The binder covers a mixed surface of its target, a bacterial pyruvate/ketoisovalerate oxidoreductase catalytic domain-containing protein: the end of a helix, the strand that follows, and nearby loops bearing prolines and aromatic side chains.

Target sequence: MERKDANKGELLIAGIGGWGIVTIGDMLAKAALKEFENVAWFPSYATMMRGGESECCVMFSHKRISSPVIYRSSCVMVLGASRIPDFENRVKPGGLMLIESTGMNEGNKVKRNDADIRYVSAIEEATKLGSIMNTNLVMLGAYVAASGLISKESILEEINSRFAGKGKHKIVSACNEAFLAGLKLTQQQA

Starting minibinder, 65 residues: MKKKYIINYGKFIPELAEFFKKEYGLTFEEVVKMEDEELWKKAFEMLIENEKISEEDKKFLKRFL

Structure prediction before any mutation:
């Protein structure tokens, strides 16, 4: 799948505790800076004491970014089906919504005809690859494939620079494998 | 010409939340829902004048004004 020419992008990420949404948001922001002039990164703005729930956003553009956060986004990623009720209406018409869906009940599916809703069995895939803890990276791969806004090379470079020092070659390989698996799964669905 | 920079707003959440509550009676969540560019501009002007914000951070915050 060919990468789209893009002037800007935005990703709103929702999660529950333990799925590392801040980690992949940080990776995306750093990767986006290789390709875009301006990147805004809000790692978490859920300031409530309700543990386990989080959201963050990344925005990138060749032009000025006038607001550091967004409520409605052209792309929304959800790790944790329990977050769907709060986030299903936050994807813009014509936008993209990526949902981690392993074990998800049919009654929890989003009922929207005006957005591209994609279900990714990322927990299943990460488990098959040997580390459920890399579910977030499978989802990041799905995002890159589906959105076409950031090159896979920029993400792979960020994974490498983040972990490669100090003999962590096996960590880099596992992260790359999870990311590339998510990218491949989503390209086949397109 | 300018150095590329990722603006990480997470470190300013307490100051931003206090500002919105004090000056406008709004919660942080309400402000996010409004998507009001002028309100965010006022918040950034407050941050730039705050003595506890480093001069380096102030320089980068000004890029959004």
């Amino acid at each position: 799948m060919e990468r789209k020419d893009a002037n800007k992008g935005e990703l709103l990420i929702a999660g529950i505790g333990g799925w590392g949404i801040v980690t992949i948001g940080d990776m995306l922001a750093k990767a986006a800076l290789k390709e875009f002039e301006n990147v805004a990164w809000f790692p978490s703005y859920a300031t409530m004491m309700r543990g386990g729930e989080s959201e963050c956003c990344v925005m990138f553009s060749h032009k000025r970014i006038s607001s550091p956060v967004i409520y409605r986004s052209s792309c929304v990623m959800v790790l944790g089906a329990s977050r769907i009720p709060d986030f299903e209406n936050r994807v813009k018409p014509g936008g993209l919504m990526l949902i981690e869906s392993t074990g998800m009940n049919e009654g929890n599916k989003v009922k929207r005809n005006d957005a591209d809703i994609r279900y990714v069995s990322a927990i299943e895939e990460a488990t098959k690859l040997g580390s459920i803890m890399n579910t977030n990276l499978v989802m990041l791969g799905a995002y890159v494939a589906a959105s076409g806004l950031i090159s896979k090379e920029s993400i792979l470079e960020e994974i490498n620079s983040r972990f490669a020092g100090k003999g962590k070659h096996k960590i880099v390989s596992a992260c790359n494998e999870a990311f590339l698996a998510g990218l491949k799964l989503t390209q086949q669905q397109a | 010409m300018k150095k590329k920079y990722i603006i990480n707003y997470g470190k300013f959440i307490p100051e931003l939340a206090e500002f919105f509550k004090k000056e406008y009676g709004l919660t942080f969540e309400e402000v996010v829902k409004m998507e009001d560019e002028e309100l965010w501009k006022k918040a950034f002007e407050m941050l730039i004048e705050n003595e506890k914000i480093s001069e380096e951070d102030k320089k980068f915050l000004k890029r959004f004004l």

All structures and outcomes here come from computation, not experiment. Each candidate is compared with the template, the best design so far, and every mutation is in the binder.

Q: Rate K33->L for predicted binding: helps, hurts, or neutral?

A: Hurts. K33, in the binder's second helix, lies against target Y71. With leucine the complex cannot be modelled reliably, so we can only infer that lysine's long, flexible chain suits that ring better. The template keeps K33.

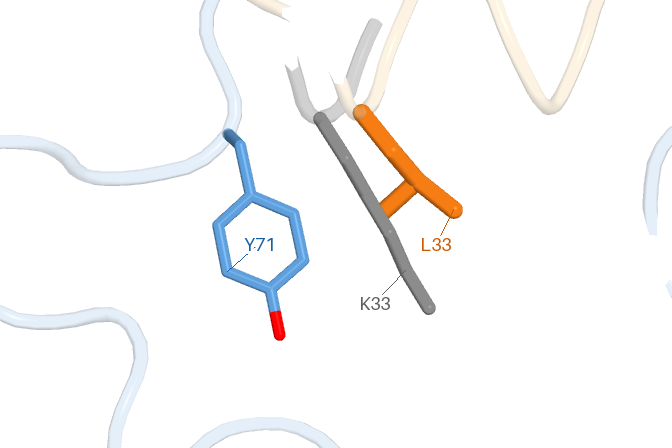
K33->L beside target Y71, with the old side chain gray, the new one orange and the target blue. Dashes in these pictures mark polar contacts in a single prediction; only those that persist from model to model count as bonds in the text.

Q: Could you tell me whether W40->I gains or loses predicted affinity?

A: It loses predicted affinity. W40, in the binder's third helix, rests on target P68 and V69. The candidate has no dependable placement, perhaps because isoleucine cannot cover this nonpolar patch as a broad ring does. W40 stays.

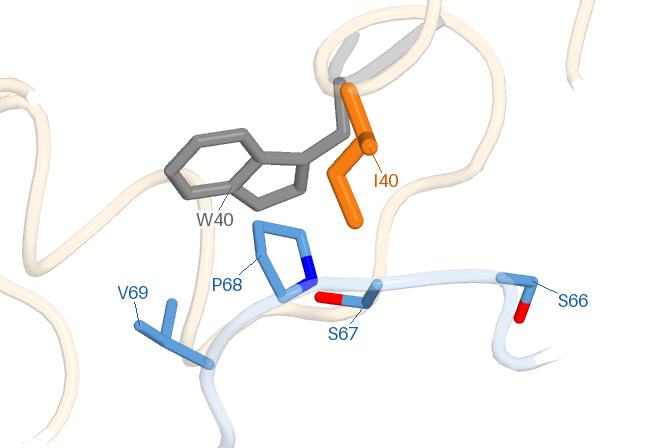
W40->I laid onto the template's pose, near target P68 and V69.

Q: Would N8->Y + K33->Y strengthen the modelled grip?

A: No, it weakens the modelled grip. In the template, N8 on the binder's strand touches target W41 and P43, while K33 meets target Y71. The candidate's position is uncertain, and neither tyrosine can be blamed alone. Both are dropped.

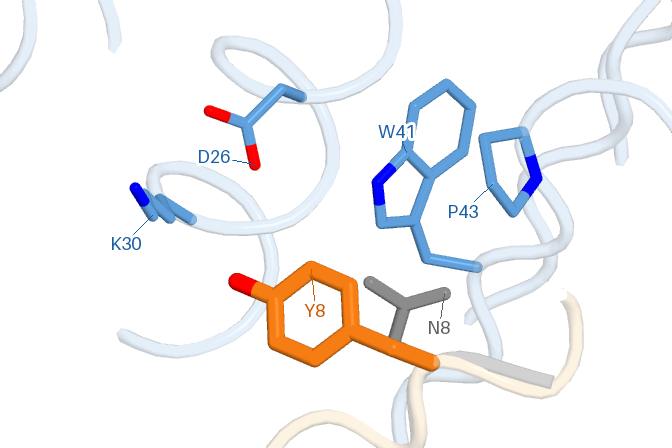
N8->Y with target D26, K30, W41 and P43.

Q: Rate N8->F + M34->K: is it predicted to help, hurt, or be neutral?

A: Neutral. F8 keeps target P43 but loses W41, and position 34, in the binder's second helix, makes no lasting contact either way. Binder K4 also lets go of the target's L33 backbone and E37, and binder F28 leaves target Y45. These losses don't explain the even result. The template is unchanged.

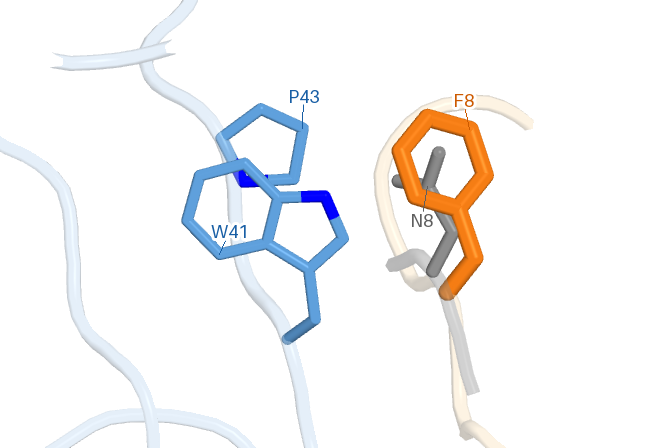
N8->F beside target W41 and P43.

Q: Does E37->M + F44->Y gain or lose computed affinity?

A: Neither. Both sit in the binder's third helix. M37 touches target S67 where glutamate touched S66, and Y44 meets target P68 as phenylalanine did. Binder I7 adds contact with target A40. The pair seems to trade like for like and is not kept.

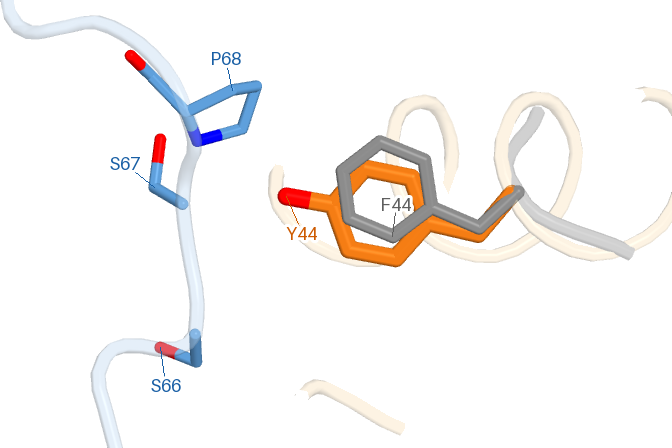
F44->Y near target S66, S67 and P68.

Q: Would W40->M be expected to tighten the binder's hold?

A: No, the predicted hold is far weaker. With the ring that covered target P68 and V69 gone, no convincing complex emerges. Methionine and isoleucine are both nonpolar, which suggests that tryptophan's size and flat shape matter too. W40 remains.

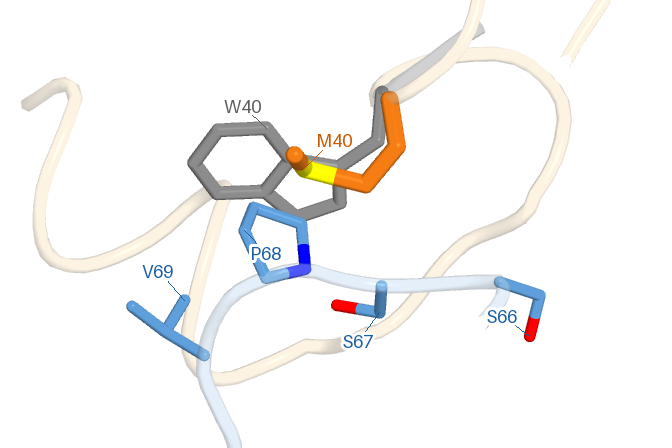
W40->M overlaid on the template's pose, beside target S66 to V69.

Q: How does K4->I + F64->L rate in the prediction: helpful, harmful, or neutral?

A: Harmful. K4, just before the binder's strand, hydrogen-bonds to the backbone of target L33 and touches L33 and E37. F64, in the binder's fourth helix, leans on target I65 and bonds through its backbone to R64. The candidate cannot be placed with confidence, and the two effects cannot be separated. Neither mutation is adopted.

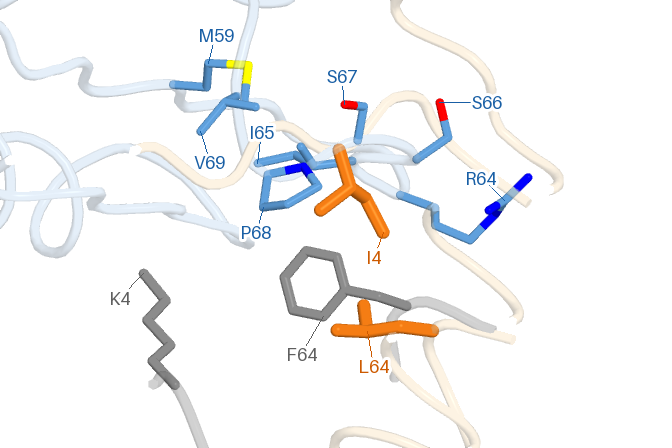
K4->I + F64->L laid onto the template's pose, with target R64, I65 and their neighbours.

Q: Please tell me, does Y5->V gain or lose predicted affinity?

A: Neither gain nor loss. Y5, on the binder's strand, only grazes target L33 and V39, whereas V5 forms backbone hydrogen bonds with target E37 and V39. Valine favors strands, but any benefit may be offset as binder K4 loses its bond to target L33 and binder I6 leaves target K30. Y5 stays.

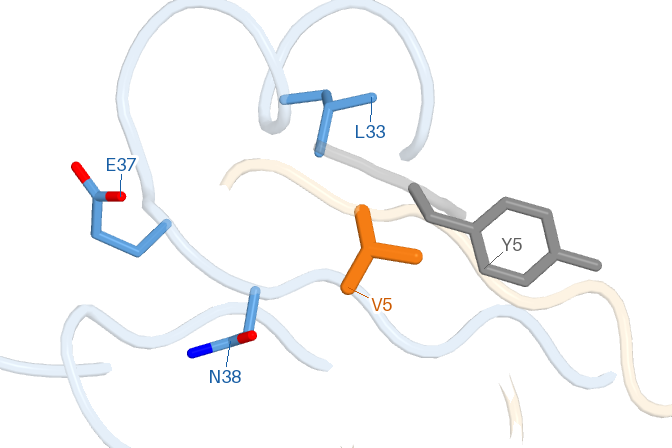
Y5->V with target L33, E37 and N38.

Q: Would K4->N strengthen the computed grip?

A: No, predicted binding stays roughly where it was. The shorter asparagine gives up lysine's hold on target L33 and E37 and finds no regular partner, suggesting that those contacts contribute little here. The template keeps K4.

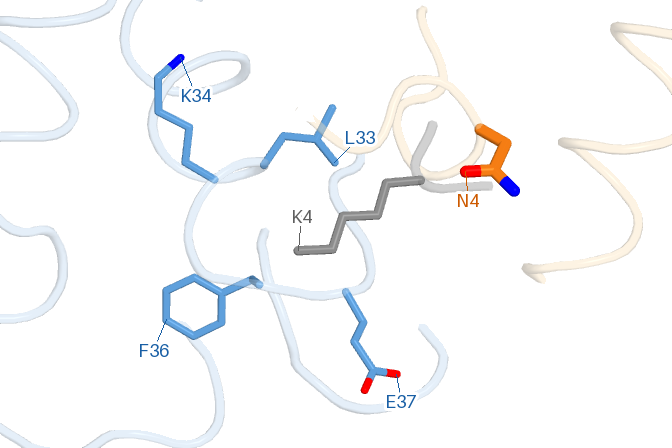
K4->N near target L33, K34, F36 and E37.

Q: Rate N8->I + K33->T for modelled binding: helps, hurts, or neutral?

A: Hurts badly. Two beta-branched residues replace those that met target W41, P43 and Y71, and no trustworthy arrangement remains to show which costs more. The pair is discarded.

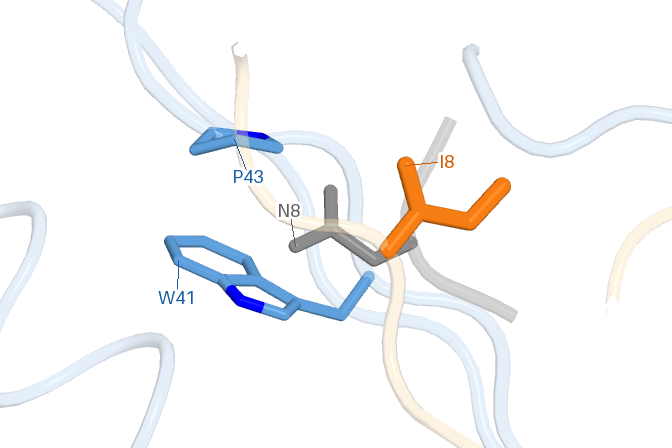
N8->I beside target W41 and P43.

Q: Relative to the template, does I6->L + F44->I gain or lose predicted affinity?

A: It gains predicted affinity and becomes the template. On the binder's strand, L6 retains target A29, K30, L33 and V39 but releases W41, while I44 gives up target P68. Binder K4 gains a hydrogen bond to the backbone of target K34, and binder Y5 pairs its backbone with target E37 and V39. The strand may sit better, though neither mutation can take the credit alone.

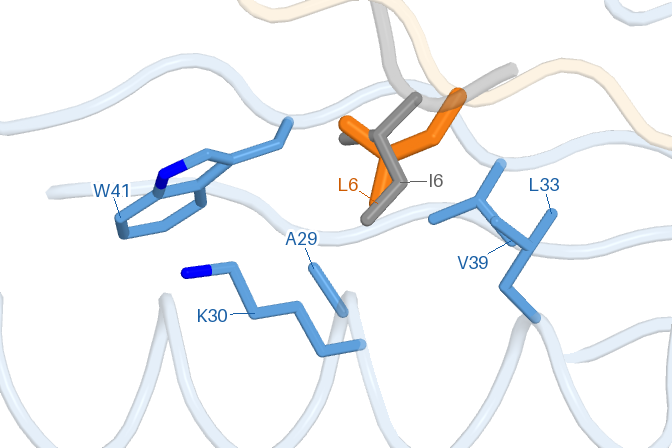
I6->L among target A29, K30, L33, V39 and W41.

Q: Would I7->K firm up the modelled grip?

A: No, it greatly weakens the modelled grip. Binder I7 pairs its strand backbone with target V39 and W41 and sets its side chain against A40. The lysine candidate finds no reliable fit, plausibly because a charge is costly in this nonpolar spot. I7 stays.

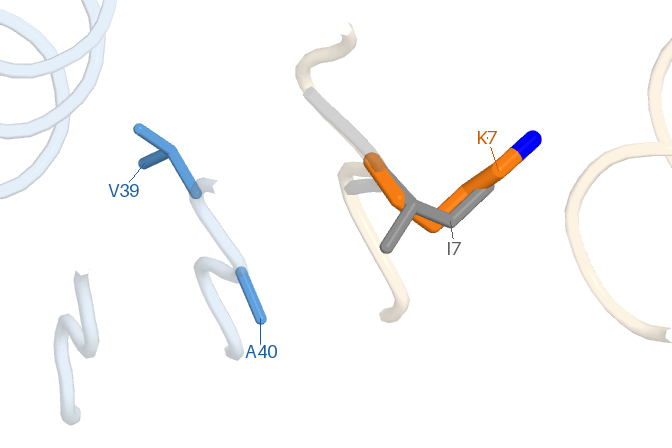
I7->K beside target V39 and A40.

Q: Rate the predicted effect of I13->L: helps, hurts, or neutral?

A: Helps. In the binder's first helix, L13 keeps target F42 and Y45 and also reaches M48. Binder Y9 picks up target A40 as binder I7 leaves it, and binder W40 loses target F42. Branching farther from the backbone may let leucine fit this aromatic loop better. L13 joins the template.

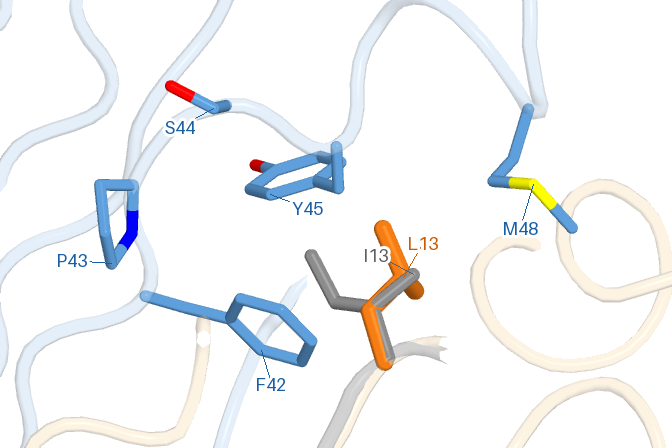
I13->L with target F42, Y45 and M48.

Q: Could you say whether N8->W gains or loses computed affinity?

A: It loses a great deal of computed affinity. W8 touches target P43 but no longer W41. Binder L13 parts from target F42 and Y45, and binder L16 from F42, so the large ring may displace the first helix. The smaller phenylalanine was tolerated alongside M34->K, on an earlier template. N8 stays.

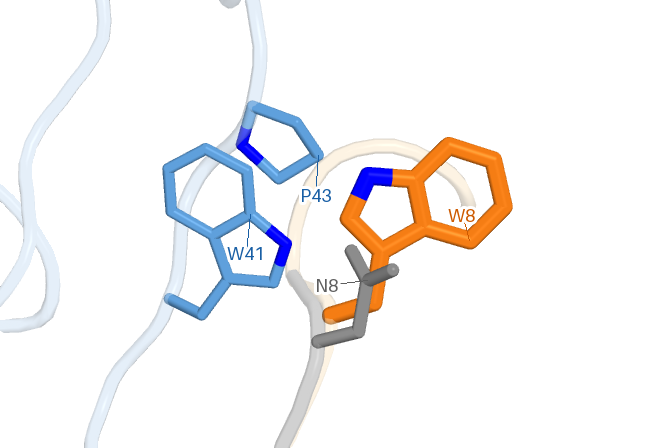
N8->W beside target W41 and P43.

Q: Would F60->L strengthen the predicted grip?

A: Yes, it strengthens predicted binding and is carried forward. Neither side chain at this fourth-helix position touches the target consistently, although binder I7 regains target A40. The effect may be indirect, and the contacts do not settle its cause.

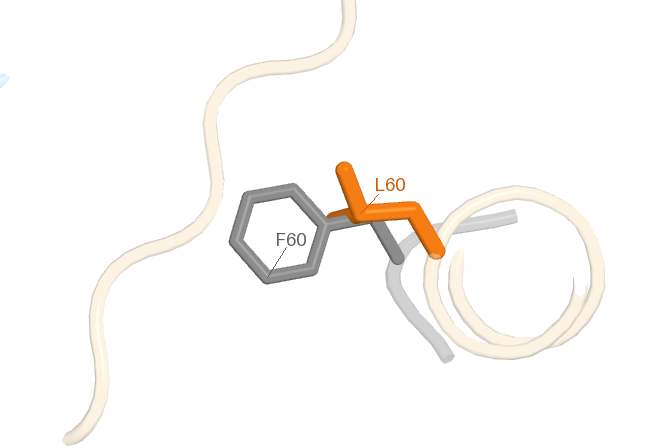
F60->L, with no target residue close enough to draw.

Q: Rate E35->W + L65->Y for expected binding: helps, hurts, or neutral?

A: Hurts greatly. Both are binder loop positions. W35 lies against target I70 and Y71 but loses glutamate's hydrogen bonds to the backbone of Y71 and R72. Y65 keeps a backbone bond to target R64, adds a bond to S66, and touches S66 and P68. Binder F64 also gains a backbone bond to target R64. Glutamate's lost bonds may outweigh these additions, but neither mutation is tested alone. The template stands.

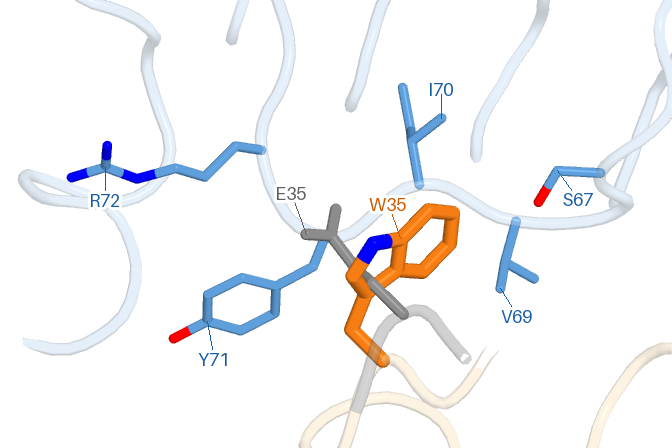
E35->W near target I70, Y71 and R72.

The best design overall carries I6->L + I13->L + F44->I + F60->L. It ranks far above the start in predicted binding, and its interface is modelled with confidence.

Final sequence: MKKKYLINYGKFLPELAEFFKKEYGLTFEEVVKMEDEELWKKAIEMLIENEKISEEDKKLLKRFL

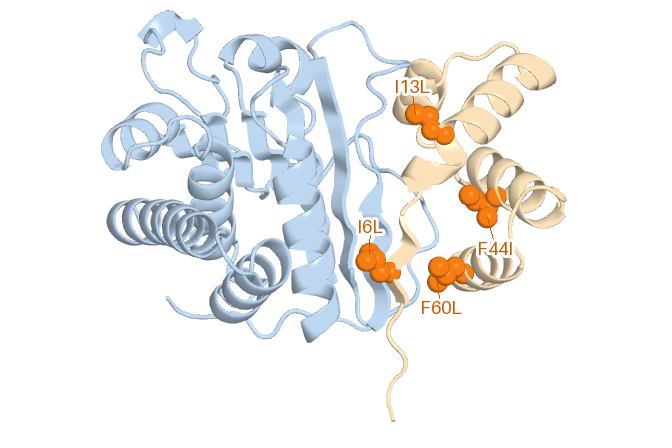
The final complex, with the target pale blue, the binder pale orange and side chains that differ from the start as orange spheres.

For this target, the predictions favor a binder whose backbone at positions 5, 7 and 9 pairs with target E37, V39 and W41. Nonpolar side chains accompany that pairing: binder L6 faces target L33 and V39, I7 covers target A40, and Y9 spans target A40, F42 and P68. Binder L13, L16 and F28 supply a hydrophobic face for target F42 and Y45.

Along the target's other loop, they favor a broad tryptophan at binder position 40 against target P68 and V69, binder V32 and K33 around target Y71, and a glutamate at 35 to accept backbone hydrogen bonds. Binder F64 and L65 hold target I65 and R64, and leucine is preferred to phenylalanine at binder position 60, outside the direct interface.

They disfavor shrinking binder W40, putting lysine at 7, tryptophan at 8 or leucine at 33, and enlarging 35 and 65 together. Added contacts alone do not guarantee stronger predicted binding.